# Fitting a minibinder to a phage virion morphogenesis protein

A phenylalanine set between two tyrosines marked the site on the target, a bacterial phage virion morphogenesis protein, possibly just one domain of it. Around this aromatic helix ran loops rich in arginine. The binder was a 94-residue minibinder. All structures and outcomes described here came from computation, not measurement.

Target sequence: MLHVRLQSESAVSLLETIAQRLARAEELLASAASVVAAAVERNFDEEGRPFHWAPLSSRSAAYKARRFGAGLRILERSGALRRSITTRLEAGALVASTDASYAAFHQYGTRRHPARPFLALTERDKEEAAQAVADGLTSHESPITSHGP

Starting binder: QKDFNYDYSYKSKESVKLLIGETPEALKEFVEKNSSKISPENKSKLESLIEKAEEIEDEPYDEDYDVPPKPTDPAYIQIQLMLLLHDILKELKQ

In the starting model, the binder's first and fourth helices gathered around that phenylalanine, target F105. A long acidic binder loop lay along target K64, R77 and R111 to R116, with binder D66 hydrogen-bonded to the target backbone from R77 to A80. A script chose the substitutions, and each candidate was built from, and compared with, the best design so far: the incumbent.

## The binder's first helix

In our computational screen, L19I/G21N was predicted to strengthen binding. Binder L19 had rested on target F105, whereas I19 made no lasting contact. Binder G21 had only grazed target R111, but N21 hydrogen-bonded to its backbone, something glycine has no side chain to do. That bond may have helped, although the substitutions arrived together and the binder also repositioned. This candidate became the incumbent.

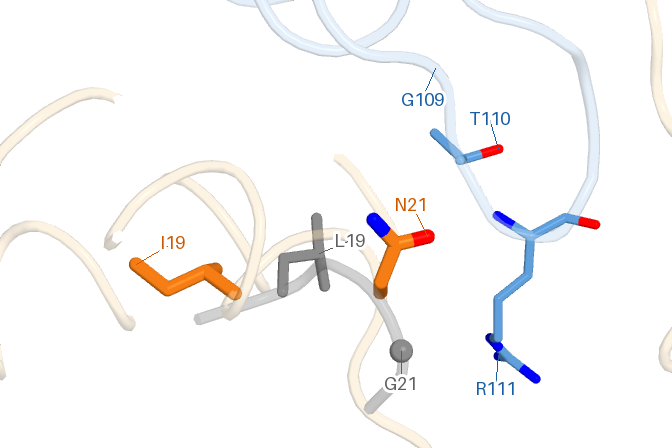
L19I/G21N near target G109, T110 and R111, with the old binder laid onto the new pose; old side chains are gray, new ones orange and target residues blue. These views use one predicted model apiece and draw its polar contacts as dashes; only those that persist from model to model count as bonds in the text.

## The acidic loop and its neighbours

Swapping in Q1T/D64E gave a much weaker predicted binder. Binder position 1 stayed clear of the target in both forms. Binder D64 had formed salt bridges with target K64 and R77 and a hydrogen bond to the backbone of target L75. E64 kept the K64 and L75 links but held R77 only through its own backbone, and the binder moved. The same charge on a longer side chain apparently fitted less well, though Q1T was not tested separately.

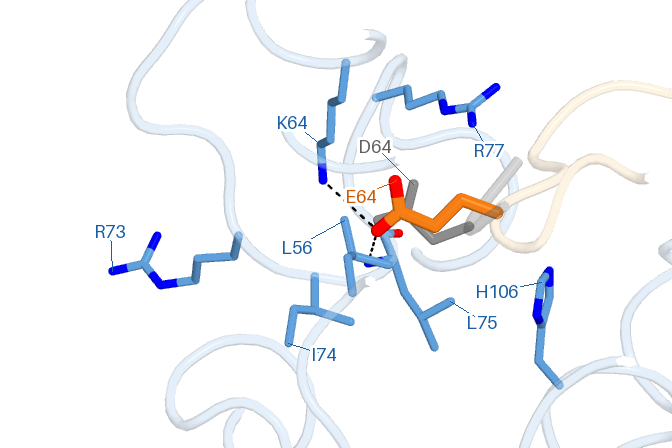
D64E among target L56, K64, L75 and R77.

The binder with Y65F was a stronger predicted hit than the incumbent. In the acidic loop, binder Y65 had leaned on target Y102 and H106, with a backbone hydrogen bond to H106. F65 kept all of this and also reached target F105, as did binder Y61. Removing the hydroxyl probably let the ring settle better among the target's aromatic side chains. Y65F was carried forward.

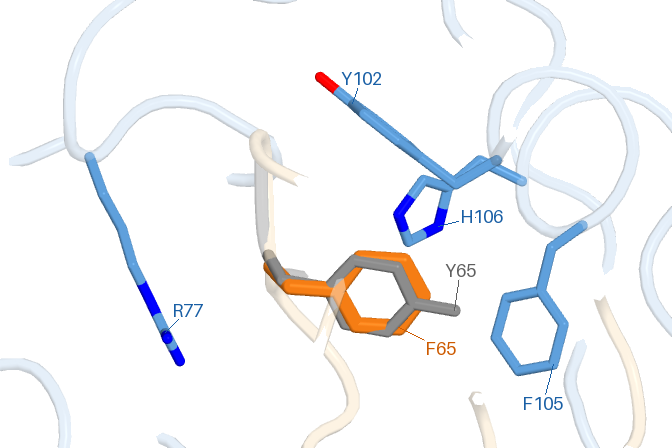
Y65F beside target Y102, F105 and H106.

Adding D64M was expected to make binding much weaker. Binder M64 lay against target L56, Y63 and K64, but the aspartate's salt bridges to K64 and R77 were gone, along with its hydrogen bonds to target L75 and R77. Nonpolar contact seemed a poor replacement for a carboxylate between positive charges.

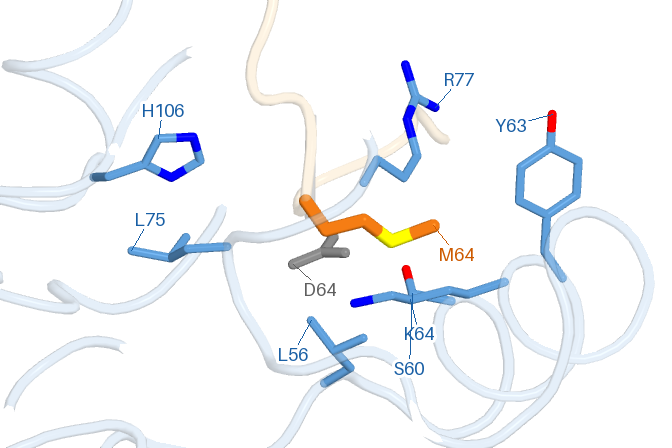
D64M near target L56, Y63, K64 and R77.

Our screen predicted that I20V/V67S would weaken binding sharply. In the first helix, binder I20 had sat against target Y108 and T110, while the smaller V20 only brushed target F105. In the loop, binder S67 made a backbone hydrogen bond to target Y102, where V67 had made glancing contacts. The binder shifted, and its Y61 and F65 both left target F105. Looser aromatic packing could explain the loss, with either substitution responsible.

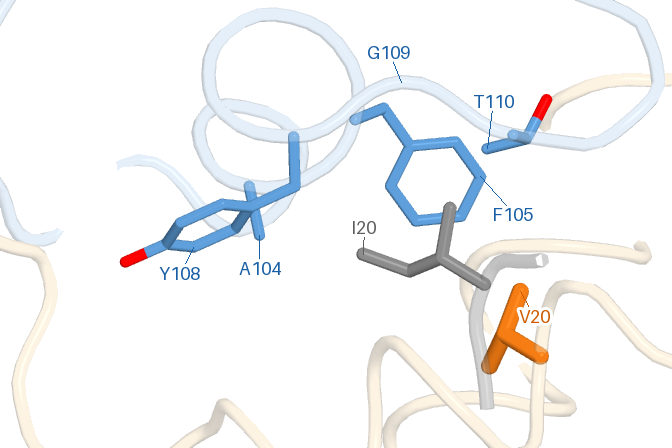
I20V near target F105, Y108 and T110.

With E63T/F65Y swapped in, the binder ended up far weaker in the prediction. Binder E63 had hydrogen-bonded to target S57 and rested against S60; the shorter, uncharged T63 bonded to target R77 instead. Restoring tyrosine at binder position 65 gave up that ring's contact with target F105. Since this undid an earlier gain, it probably accounted for part of the decline.

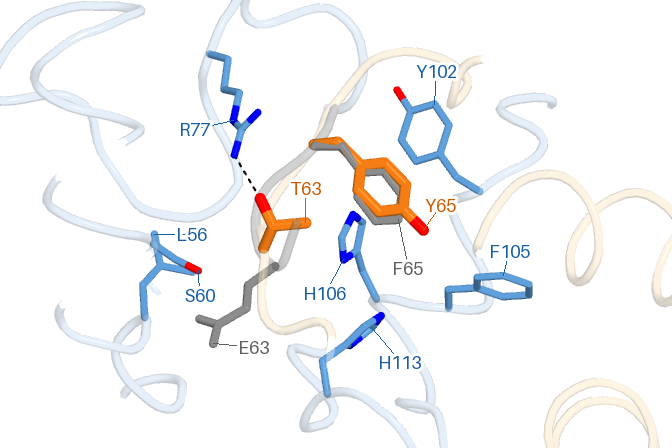
E63T/F65Y with target S60, R77, Y102, F105 and H106.

## The flanks of the site

The binder carrying K17M/I56Q was predicted to be a stronger hit. Neither binder K17, in the first helix, nor I56, in the third, had a persistent target contact in the incumbent. M17 settled against target Y108, a natural partner for a flexible nonpolar chain, and the backbone of Q56 hydrogen-bonded to target R112. No other contacts were lost. The credit could not be divided, and both substitutions entered the incumbent.

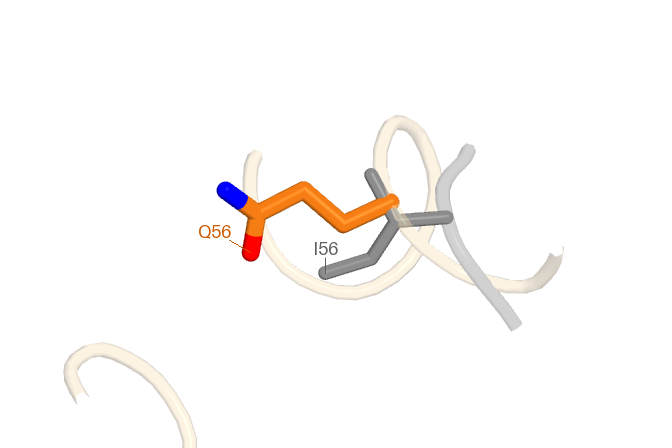
I56Q, with no target residue close enough to be drawn.

Adding N21D/E63K was expected to loosen binding greatly. Binder D21 preserved the asparagine's bond to the backbone of target R111 and touched T110. Binder K63 abandoned the glutamate's hydrogen bonds to target S57 and S60 and turned to R112 and H113. The binder moved, drawing its Y61 and F65 off target F105. A positive charge may have been ill suited to this arginine-rich surface, though N21D could also have contributed.

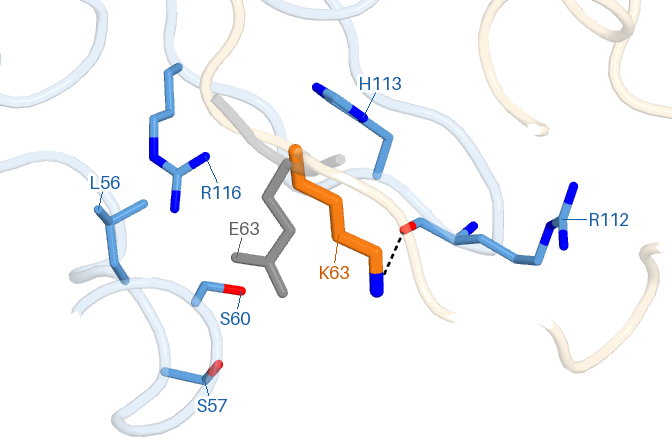
E63K near target S57, S60, R112, H113 and R116.

In the computational screen, K2Y/N5W was predicted to weaken binding. Both sat in the binder's N-terminal loop, where position 2 engaged nothing before or after. Binder N5 had lain against target A93 and paired backbone to backbone with L94, on a strand. W5 merely skimmed target G92. The bulky ring may have disrupted that pairing, even though the bond itself involved no side chain.

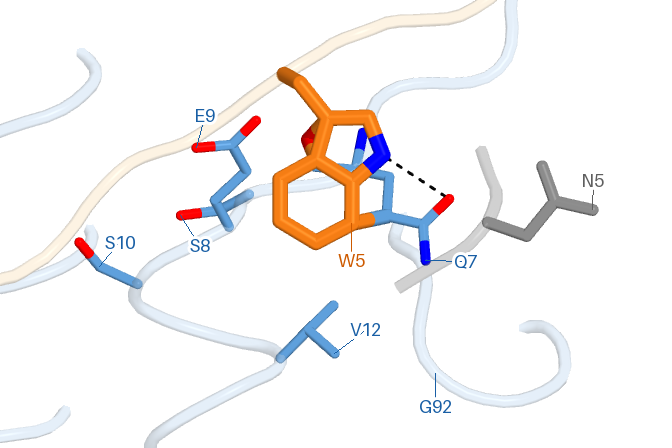
N5W near target Q7, S8, E9 and G92, with the old binder laid onto the new pose.

## Around the target's aromatic helix

Swapping in D58E/F65V left a much weaker predicted binder. In the acidic loop, binder D58 had scarcely reached target R112, and E58 had no stable partner. Binder V65 still touched target Y102 and F105 and kept its backbone bond to H106, but no longer nestled against that histidine, and the binder shifted. Reaching F105 was apparently not enough; a full ring may have been needed to fill the space.

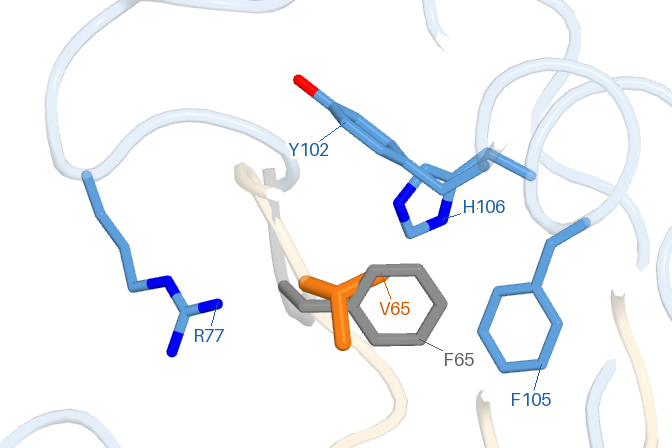
F65V beside target Y102, F105 and H106.

The binder with P68I was a weaker predicted hit than the incumbent. Binder P68, just past the acidic stretch, had rested on target Y102. I68 only grazed target S101 and Y102, the binder moved, and its A75 lost touch with target F105. Proline restricts the backbone and sits well against aromatic rings, and either property could have mattered.

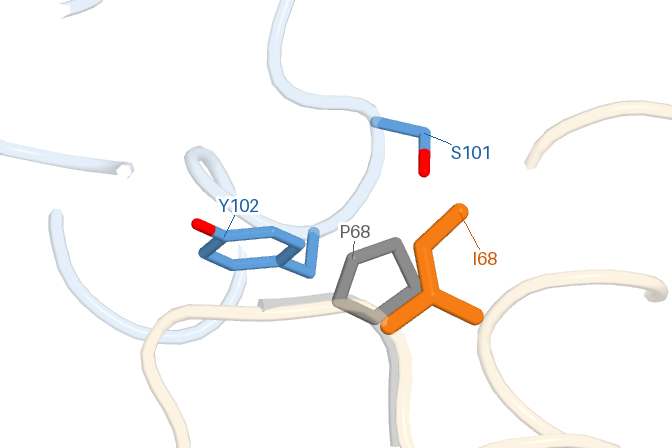
P68I beside target S101 and Y102.

Adding M82Y was expected to make binding weaker. From the fourth helix, binder M82 had contacted target A104 and F105. Y82 retained only F105, and binder Y61 slipped off that same ring. Flexible methionine probably followed this surface better than a rigid aromatic could. Binder E63 gained a salt bridge to target R116, a reminder that a new contact need not mean a better design.

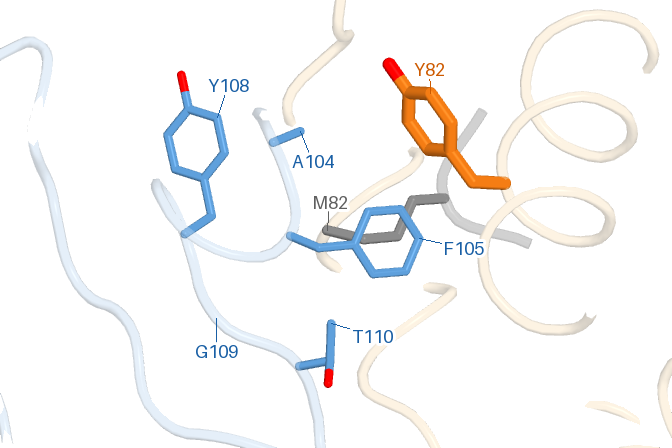
M82Y near target A104, F105 and Y108.

Our screen predicted weaker binding for Y10V/E63K. Binder Y10, in the N-terminal loop, had lain against target Y108, a contact that V10 did not keep. Binder K63 again lost the hydrogen bonds to target S57 and S60, resting on H113 as the binder shifted. Both candidates containing E63K had now fallen behind, which suggested a preference for glutamate, although each carried a second substitution.

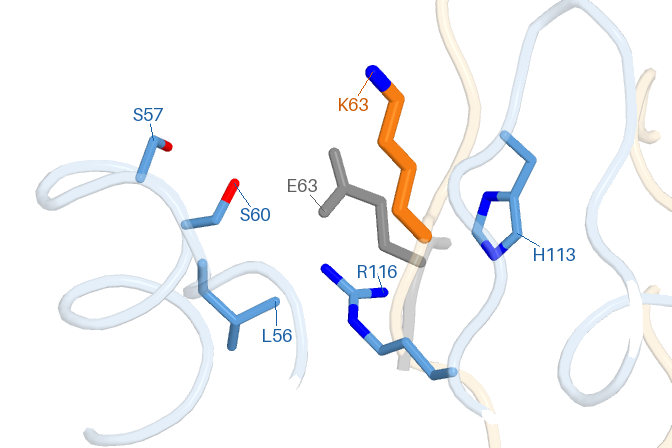
E63K near target S57, S60 and H113.

With E22Q/F65Y swapped in, the modelled binder ended up weaker. Binder position 22, in the first helix, only brushed target R111 whether charged or neutral. Binder Y65 once more contacted target Y102 and H106 without F105, and binder Y61 also lost F105. This agreed with the earlier isolated comparison of phenylalanine and tyrosine, pointing to the hydroxyl as the likelier cause.

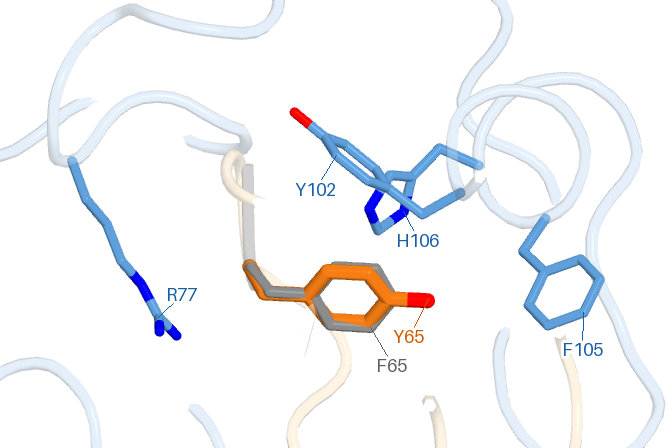
F65Y beside target Y102, F105 and H106.

## The pocket between the target's lysine and arginine

The binder with Y8V/D64W was a far weaker predicted hit. In the N-terminal loop, binder Y8 had skimmed target L119, while V8 met target V4. Binder W64 spread across target L56, Y63, K64, F68 and R77, but made none of the aspartate's salt bridges or hydrogen bonds. As with methionine, broader nonpolar contact did not appear to repay the lost polar links, though Y8V may have shared the blame.

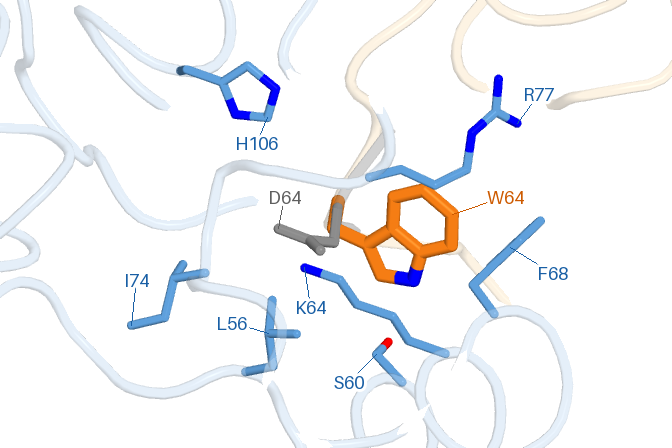
D64W among target L56, K64, F68 and R77.

Adding D64L alone was expected to weaken binding greatly. Binder L64 left target K64, L75 and R77 altogether, touching target F105 and making a backbone hydrogen bond to H113 as the binder repositioned. Leucine resembles aspartate in shape but has no charge, so the result suggested that the carboxylate had been holding this part of the loop in place.

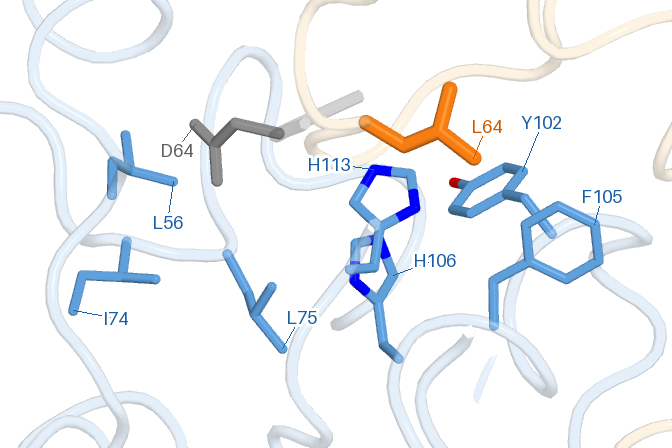
D64L near target L75, F105, H106 and H113.

In our computational screen, K11L/D64W was predicted to weaken binding severely. Binder K11, in the N-terminal loop, had formed a salt bridge with target E90, and L11 found no partner. Binder W64 lay against target L56, Y63, K64 and F68, again without the polar links, and the binder shifted. Every change at binder position 64 had been costly, so the effect of K11L itself remained unclear.

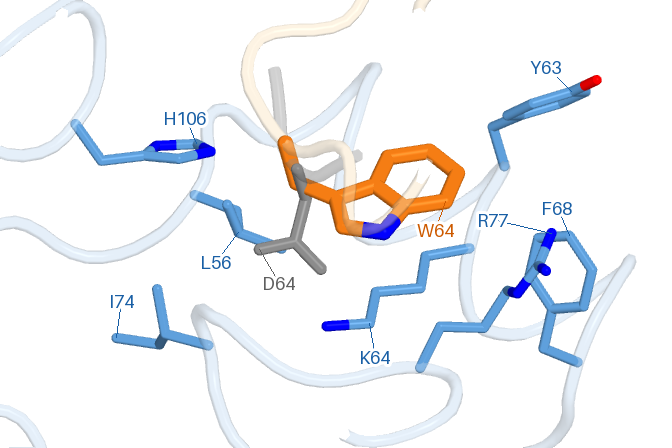
D64W among target L56, Y63, K64 and F68.

## What the target wants from a binder

The best design overall was the incumbent that combined K17M/L19I/G21N/I56Q/Y65F. It was predicted to bind far better than the starting design, and its interface was modelled with confidence.

Final binder: QKDFNYDYSYKSKESVMLIINETPEALKEFVEKNSSKISPENKSKLESLIEKAEEQEDEPYDEDFDVPPKPTDPAYIQIQLMLLLHDILKELKQ

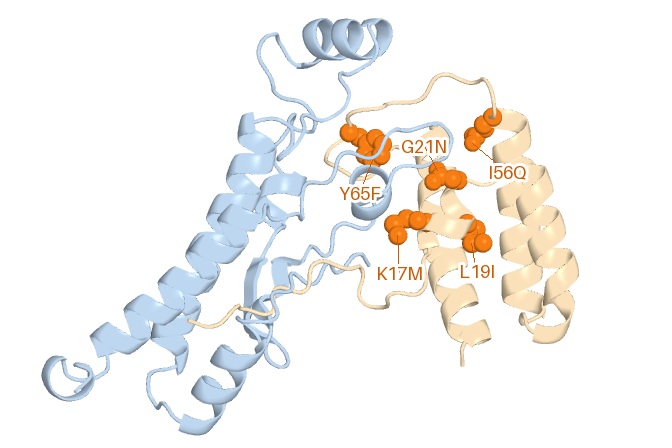
The final complex, with the target in pale blue, the binder in pale orange and the side chains that differ from the start as orange spheres.

Most clearly, the predictions favored a short, negatively charged side chain at binder position 64, bridging target K64 and R77 and bonding to the backbone of L75. Nonpolar replacements fared badly, as did the candidate with the longer glutamate. Next door, they favored phenylalanine at binder position 65, whose hydroxyl-free ring met target Y102, F105 and H106 together. Binder P68 on target Y102 and a flexible M82 on target A104 and F105 were also preferred to their replacements.

Paired substitutions gave more tentative support to binder E63 for hydrogen bonding at target S57 and S60, M17, Y10 and I20 near target Y108, N21 at the backbone of target R111, Q56 beside target R112, and N5 along the target strand. Binder D66, Y61 and I79, and the N-terminal aromatics F4 and Y6, also carried the modelled interface but were never varied.

The predictions argued against trading the loop's acidic anchors for bulk or positive charge, and against disturbing the nonpolar packing around target F105.